Substitutions in a minibinder against a Bacillaceae DUF3219 protein

The binder covered a patch of the DUF3219 domain-containing protein from Bacillaceae made up of a helical face, a neighboring strand and a loop, each presenting tyrosine side chains. All structures were computed, and each effect on binding was estimated by scoring the modelled interface rather than measured.

Target sequence: MNIYINDYLITAEEFESSQIYVAAEVKRLIKFSFKVKHEDYHDVTTLLYQNDFRVSVPDEQMNMEATIYNYSTSFTNLYEEGSVGDFYLMLIEK

Starting binder, 63 residues: NSSKMSEAEQELFNETFDEAMKKAGGDEKKKEFIRKYFERMEKALKETGNFRLFLQFTQFFLQ

Co-folded model of the target and the binder:
Amino acid sequence: MNIYINDYLITAEEFESSQIYVAAEVKRLIKFSFKVKHEDYHDVTTLLYQNDFRVSVPDEQMNMEATIYNYSTSFTNLYEEGSVGDFYLMLIEK
Amino acid sequence: NSSKMSEAEQELFNETFDEAMKKAGGDEKKKEFIRKYFERMEKALKETGNFRLFLQFTQFFLQ
């Protein structure tokens, strides 16, 4: 599934969407995982540090502004060229 | 200083960088990867102030 975050394309796996209540408002929450190569790590982390995103998920006809609700990573050989790690990301609608 | 990082946050950032470089030892490949990461993150942190994200993303380099 393709997710665009500030026009950066992420090919997501295990996409889920839900809703939570925050301050008497219903806000959308998306969770997904994706692969990040050694070569892309710096660009992906630089993107995520913005923590202010225009999110587009065309297959879900979703467009929202979001921030990071939670994330985690799993890397075995981050320093090795050609290595691939996993990012898990939860974004919450602003 | 036009940075959104506080002096204490800047100090912790510098200490974290030094520790990560020390753990890399003489491995020039690791050191270059770490240097590029911290250079980019310092710029991002000064612009955004999202220092909590920094602490979460840097744990790998301290292991």
């Amino acid at each position: 599934m393709n997710i665009y975050i500030n026009d950066y394309l992420i090919t997501a796996e295990e996409f889920e969407s839900s809703q939570i209540y925050v301050a008497a408002e219903v806000k959308r929450l998306i969770k997904f995982s994706f692969k990040v190569k050694h070569e892309d790590y710096h660009d992906v982390t630089t993107l995520l540090y913005q923590n202010d995103f225009r999110v587009s998920v065309p297959d879900e006809q979703m467009n929202m502004e979001a921030t990071i609700y939670n994330y985690s990573t799993s890397f075995t050989n981050l320093y090795e060229e050609g290595s691939v790690g996993d990012f898990y990301l939860m974004l919450i609608e602003k | 200083n036009s940075s959104k990082m506080s002096e204490a946050e800047q100090e912790l950032f510098n200490e974290t960088f030094d520790e990560a470089m020390k753990k890399a030892g003489g491995d020039e490949k690791k050191k270059e990867f770490i240097r590029k990461y911290f250079e980019r993150m310092e710029k991002a942190l000064k612009e955004t102030g999202n220092f909590r994200l920094f602490l979460q993303f840097t744990q790998f380099f301290l292991q």

At the start, the binder's second helix lay along target His42, Thr45 and Tyr49, with its beginning against target loop residue Tyr79. The third helix shared this surface and reached target Tyr71 on the strand. Each design was made from, and compared with, the best one so far, called the reference. Residues below belong to the binder unless marked as the target's.

F33M/N50Q was predicted to diminish binding. Phe33, in the second helix, had nestled among target His38, Tyr41, His42, Leu78 and Tyr79, while loop residue Asn50 hydrogen-bonded to the backbone of target Tyr49. The variant could not be placed reliably. Losing a ring from such aromatic surroundings was a plausible cause, but the two substitutions were not separated.

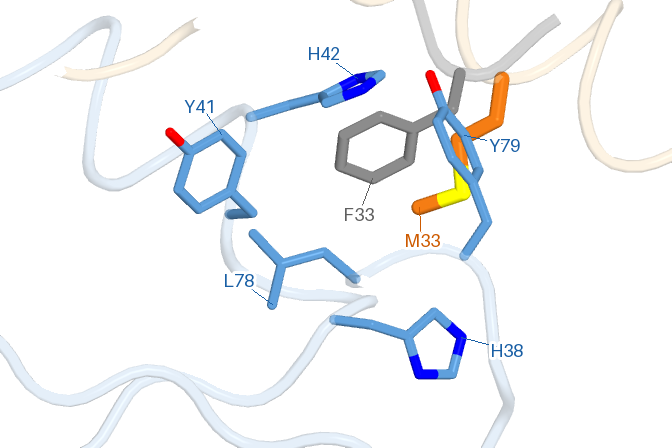
F33M, with the old side chain gray, the new one orange, and target His38, Tyr41, His42, Leu78 and Tyr79 blue. These views use one predicted model apiece and draw its polar contacts as dashes; the text follows the consensus of the predictions, so the two can differ.

With K29R/N50I, predicted affinity stayed about level. Lys29, early in the second helix, had only grazed target Glu81, whereas arginine formed a salt bridge with target Glu80. Ile50 gave up the hydrogen bond to target Tyr49 and leaned on target Asn51. Gain and loss may have cancelled, and the starting binder remained the reference.

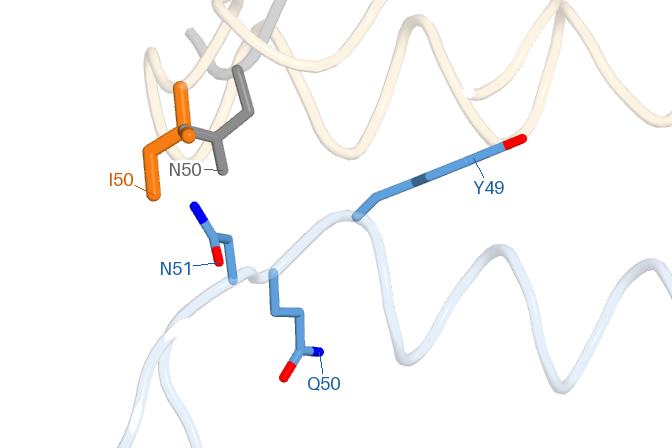
N50I beside target Tyr49, Gln50 and Asn51.

F54L improved the modelled interface and became the reference. Phe54, in the third helix, had rested against target Tyr49, yet leucine made no lasting target contact. Instead, Tyr37 settled against that tyrosine, Asn50 met target Asn51, and Arg52 hydrogen-bonded to the backbone of target Ile68. The smaller side chain perhaps let its neighbors seat better.

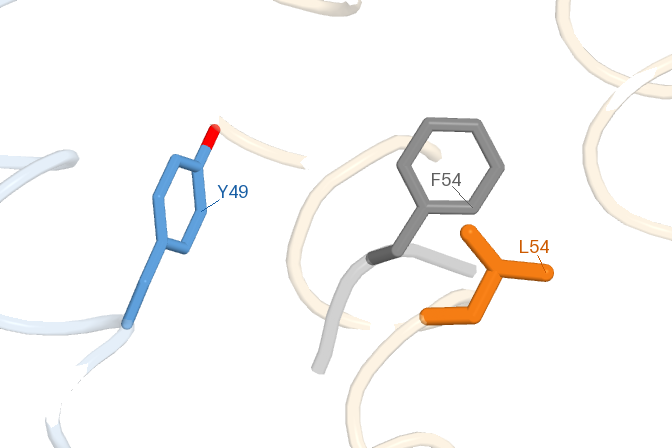
F54L next to target Tyr49.

Y37R was predicted to destabilize the complex severely and was discarded. Tyr37, midway along the second helix, had touched target His42, Thr45 and Tyr49 and hydrogen-bonded to the last. With arginine, no dependable binding arrangement emerged. A flexible, charged side chain was probably a poor replacement for a ring at the center of the interface.

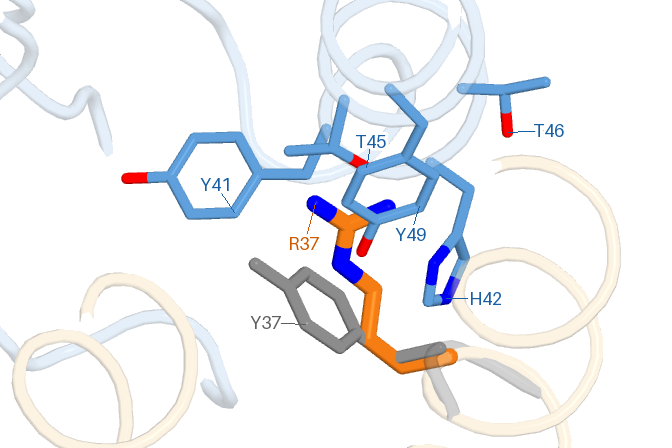
Y37R, overlaid on the earlier design's pose, with target Tyr41, His42, Thr45, Thr46 and Tyr49.

Y37F left predicted affinity essentially unchanged, so the reference stood. Removing the hydroxyl cost the hydrogen bond to target Tyr49, but the ring kept its neighbors and added target Tyr41. The ring therefore seemed to matter more than the hydroxyl.

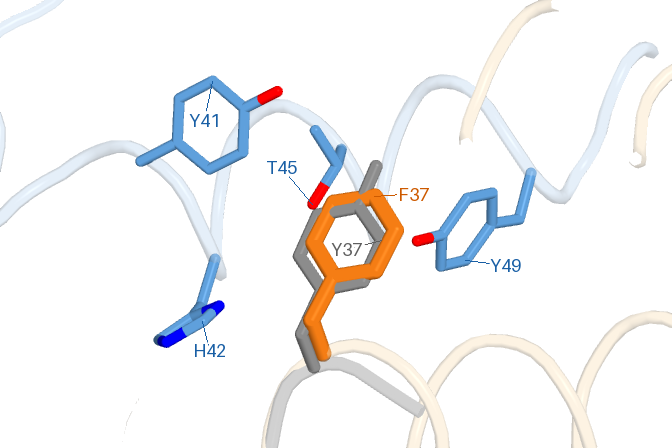
Y37F among target Tyr41, His42, Thr45 and Tyr49.

Y37F/F60P was predicted to boost binding, and both substitutions were kept. Phe37 packed as in the preceding design, and both it and Phe33 gained backbone hydrogen bonds to target His42. Near the end of the third helix, Phe60 had touched target Leu78, whereas proline met target Thr73. Since Y37F alone had been neutral, the gain appeared to require proline, by itself or in combination.

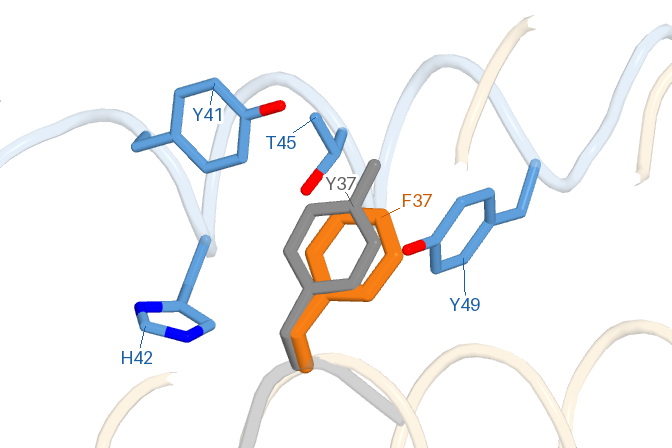
Y37F in the paired design, with target Tyr41, His42, Thr45 and Tyr49.

After A44V, predicted affinity rose sharply, making this design the reference. Ala44, late in the second helix, had reached only target Tyr49, while valine spanned target Tyr49 and Gln50. Its extra methyl groups probably filled space that alanine left open. The contact between Pro60 and target Thr73 disappeared, suggesting that it was dispensable.

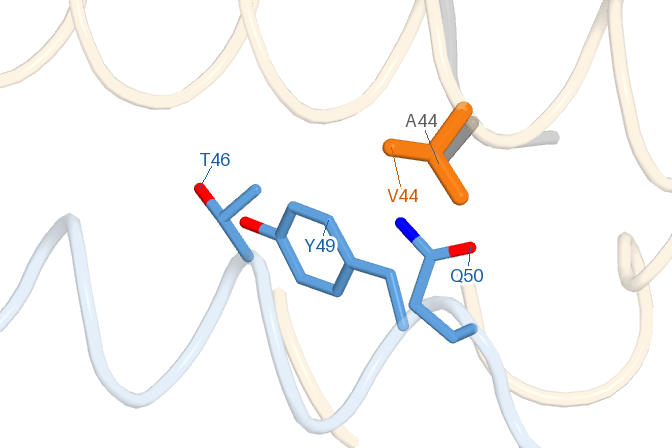
A44V facing target Thr46, Tyr49 and Gln50.

Q56L was about equal to the reference by the score and was not retained. Gln56, in the third helix, had skimmed target Asn70 and Tyr71. Leucine made firmer contact with the tyrosine, while Phe37 lost its backbone hydrogen bond to target His42. Extra nonpolar contact at this edge brought no evident advantage.

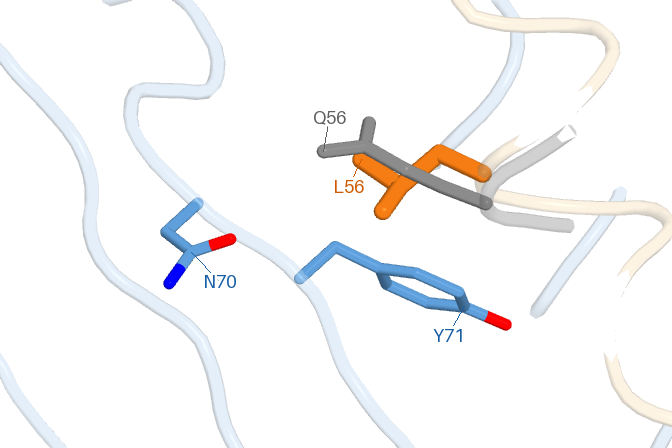
Q56L near target Asn70 and Tyr71.

The modelled interface deteriorated greatly with F37L/F57L, which was dropped. Phe37 had covered target Tyr41, His42, Thr45 and Tyr49. From the third helix, Phe57 had bridged target Thr45, Leu48 and Tyr49 to target Ile68 and Tyr71 on the strand. The variant's placement was uncertain. Leucine is hydrophobic but lacks a broad, flat face, which one or both sites may have needed.

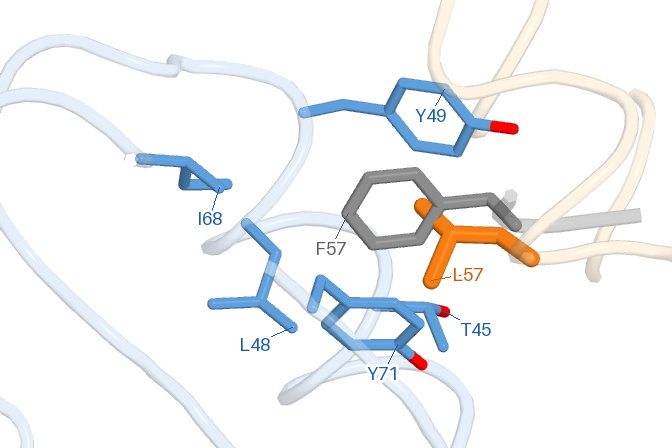
F57L amid target Thr45, Leu48, Tyr49, Ile68 and Tyr71.

F33L was predicted to diminish binding drastically, and Phe33 stayed. Its ring had joined target His38, Tyr41 and His42 to the loop carrying target Leu78 and Tyr79, and without it no trustworthy complex was obtained. This single substitution suggested that the pocket called for aromatic size and shape as well as hydrophobicity.

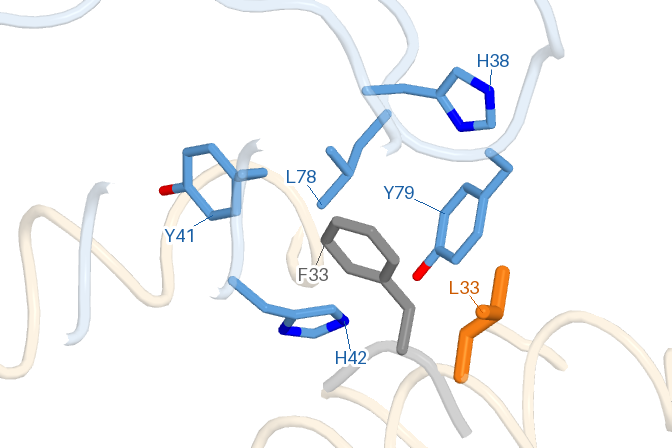
F33L surrounded by target His38, Tyr41, His42, Leu78 and Tyr79.

V44A/R52N was far inferior by the score and was set aside. Alanine still touched target Tyr49 but no longer reached target Gln50. In the third helix, the shorter Asn52 lost arginine's hydrogen bond to the backbone of target Ile68. The result agreed with the earlier gain from valine, although the share due to R52N was unknown.

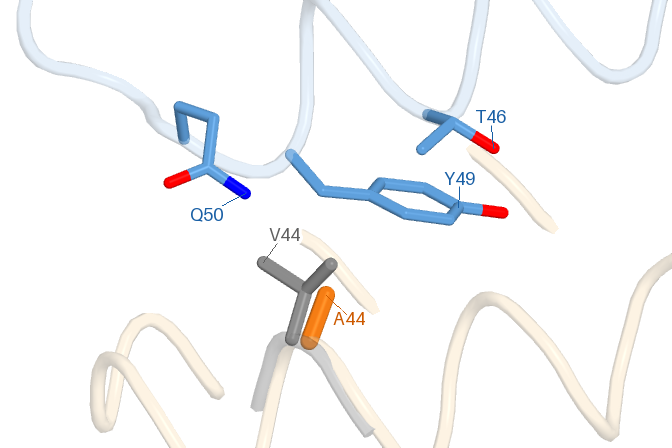
V44A opposite target Thr46, Tyr49 and Gln50.

With F37Y/Q56Y, predicted affinity fell steeply, and neither substitution was kept. Tyr37 retained most of phenylalanine's partners but not target Tyr49. Tyr56 lay against target Tyr71 and made a backbone hydrogen bond to it, where glutamine had hardly reached. Other contacts formed too, but Val44 parted from target Gln50 and Phe57 from target Ile68, so added bulk may have shifted the fit.

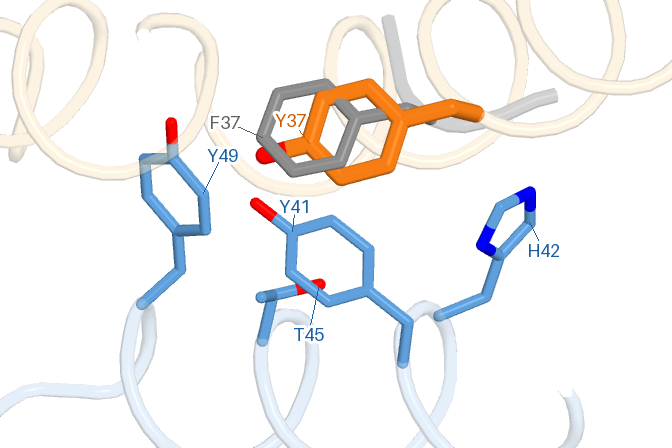
F37Y alongside target Tyr41, His42, Thr45 and Tyr49.

S2P/D27N was predicted to stabilize the complex and became the reference. Both positions lay in loops, with no persistent target contact before or after, and Phe37 lost its backbone hydrogen bond to target His42. The contacts did not explain the gain.

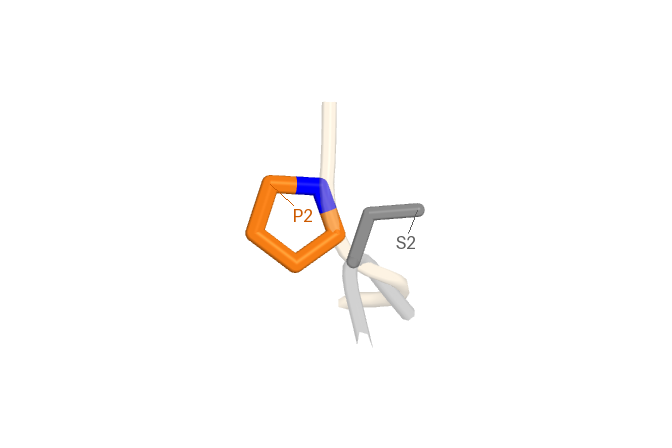
S2P, with no target residue close enough to draw.

K30T/Q56I made the modelled interface deteriorate badly and was rejected. Lys30, early in the second helix, had lain against target Tyr79, while Gln56 merely brushed target Tyr71. The variant had no reliable docking position. Both new side chains branch at the beta carbon, which can strain helices, and threonine lacks lysine's reach, so either substitution could have contributed.

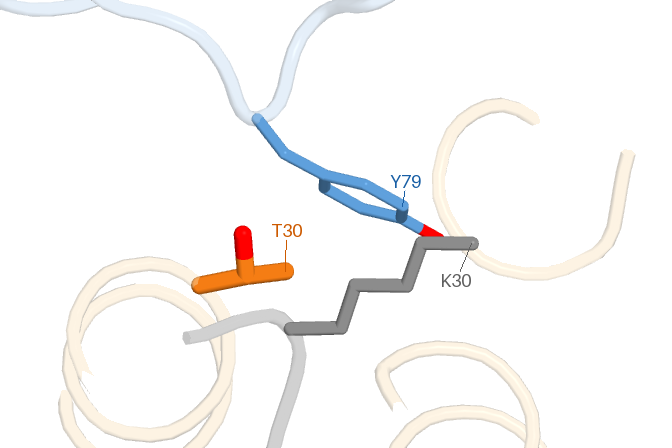
K30T beside target Tyr79.

T16I/Q56F was predicted to diminish binding greatly and was not adopted. Position 16, in the first helix, held no stable target contact in either form. Phe56 engaged target Tyr71 more fully than glutamine had, but Ile34 lost target Tyr79, Phe61 lost target Leu78, and Phe33 lost its backbone hydrogen bond to target His42. Contact with the strand may have come at the expense of the loop.

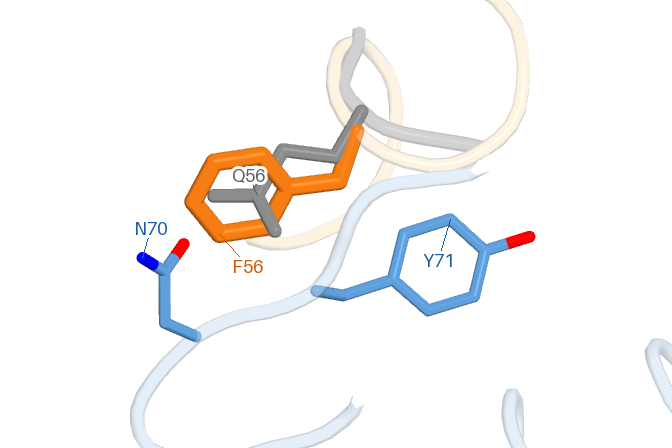
Q56F next to target Asn70 and Tyr71.

K36E/N50H was inferior by the score, leaving the reference in place. In the second helix, Glu36 touched target His42 as lysine had, but brought negative charge to the region of target Asp43. His50 kept a hydrogen bond to the backbone of target Gln50 and met target Asn51, yet lost asparagine's bonds to target Tyr49. Leu45, Leu53 and Leu54 also let go of that tyrosine, a possible source of the decline.

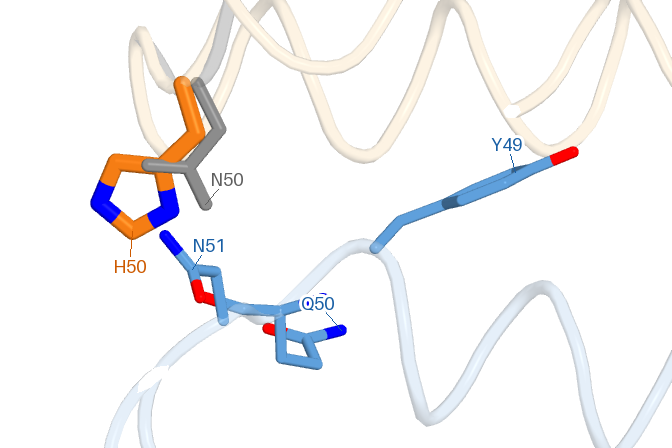
N50H near target Tyr49, Gln50 and Asn51.

K29R/R40M was predicted to destabilize the complex strongly and was discarded. Lys29 had hydrogen-bonded to the backbone of target Tyr79. Arg40, in the second helix, had bonded to the backbone of target His42 and formed a salt bridge with target Asp43, neither of which methionine's side chain could reproduce. The variant could not be positioned with confidence. R40M was the likelier cause, as K29R had appeared in a neutral pair, though on an earlier reference.

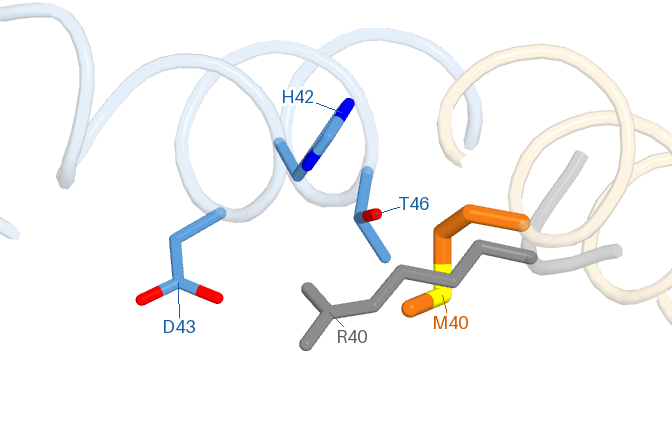
R40M facing target His42, Asp43 and Thr46.

For K29N/T48H, predicted affinity fell by a wide margin, and the reference held. The shorter Asn29 lost the hydrogen bond to the backbone of target Tyr79. At the other end of the second helix, His48 pressed against target Gln50, which threonine had scarcely touched. Either the lost bond or the bulkier histidine could have been responsible.

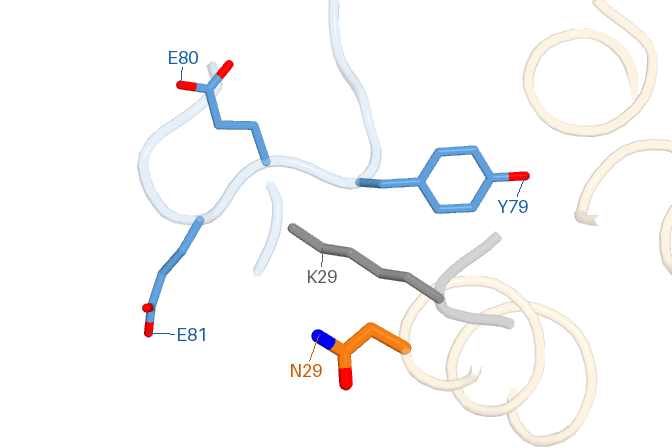
K29N with target Tyr79, Glu80 and Glu81.

F37Y was far inferior by the score, so Phe37 was retained. Tyrosine kept the contacts with target Tyr41, His42 and Thr45 and added a backbone hydrogen bond to the histidine. However, Asn50 lost its backbone hydrogen bond to target Tyr49, and Leu53 lost target Asn51. The two rings had been interchangeable earlier, so the intervening substitutions may have left less room for a hydroxyl.

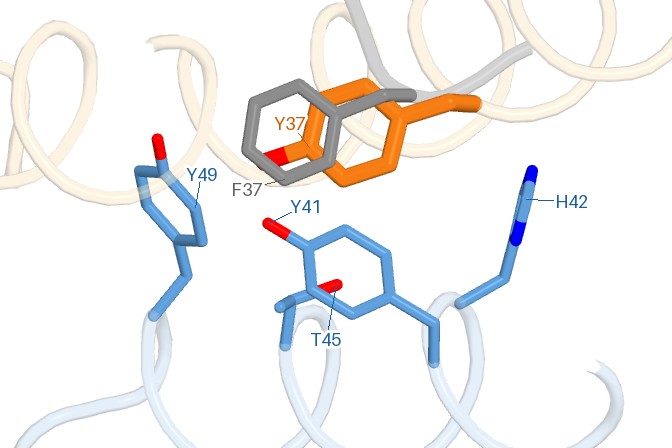
F37Y as a single substitution, with target Tyr41, His42, Thr45 and Tyr49.

The best design overall carried S2P/D27N/Y37F/A44V/F54L/F60P. Its interface was modelled with confidence, and its predicted binding was far better than that of the starting binder.

Final sequence: NPSKMSEAEQELFNETFDEAMKKAGGNEKKKEFIRKFFERMEKVLKETGNFRLLLQFTQPFLQ

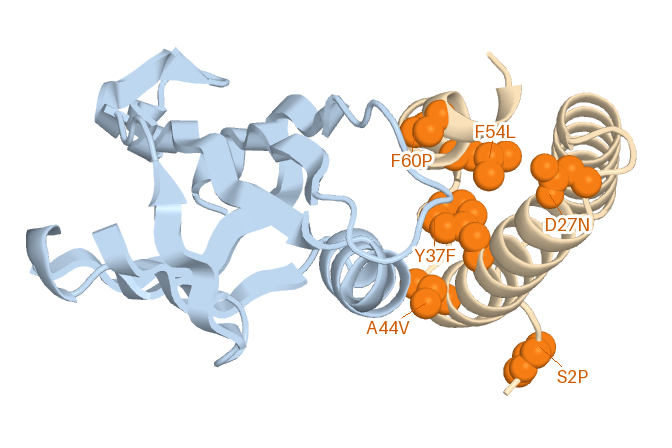
The whole final complex, with the target pale blue, the binder pale orange and the side chains that differ from the start as orange spheres.

Taken together, the predictions favored an aromatic core: Phe33 between the target's helix and loop, Phe37 against target Tyr41, His42 and Thr45, and Phe57 between helix and strand, although the last was changed only in a pair. Around target Tyr49, they preferred valine to alanine at position 44 and leucine to phenylalanine at position 54. Proline at position 60 helped alongside Phe37, and Pro2 with Asn27 helped for no visible reason. The favored design also kept Lys29 and Lys30 at target Tyr79, Arg40 paired with target Asp43, and Asn50 and Arg52 bonded to the target backbone, though the evidence for these came from paired substitutions.

The predictions argued against leucine at position 33, arginine at position 37 and, once the other substitutions were present, tyrosine there too. Hydrophobic or aromatic replacements for Gln56 never appeared in an improved design. What this target favored in the models was a close-fitting nonpolar center with polar anchors around it, and added contact at the edges was no guarantee of a better fit.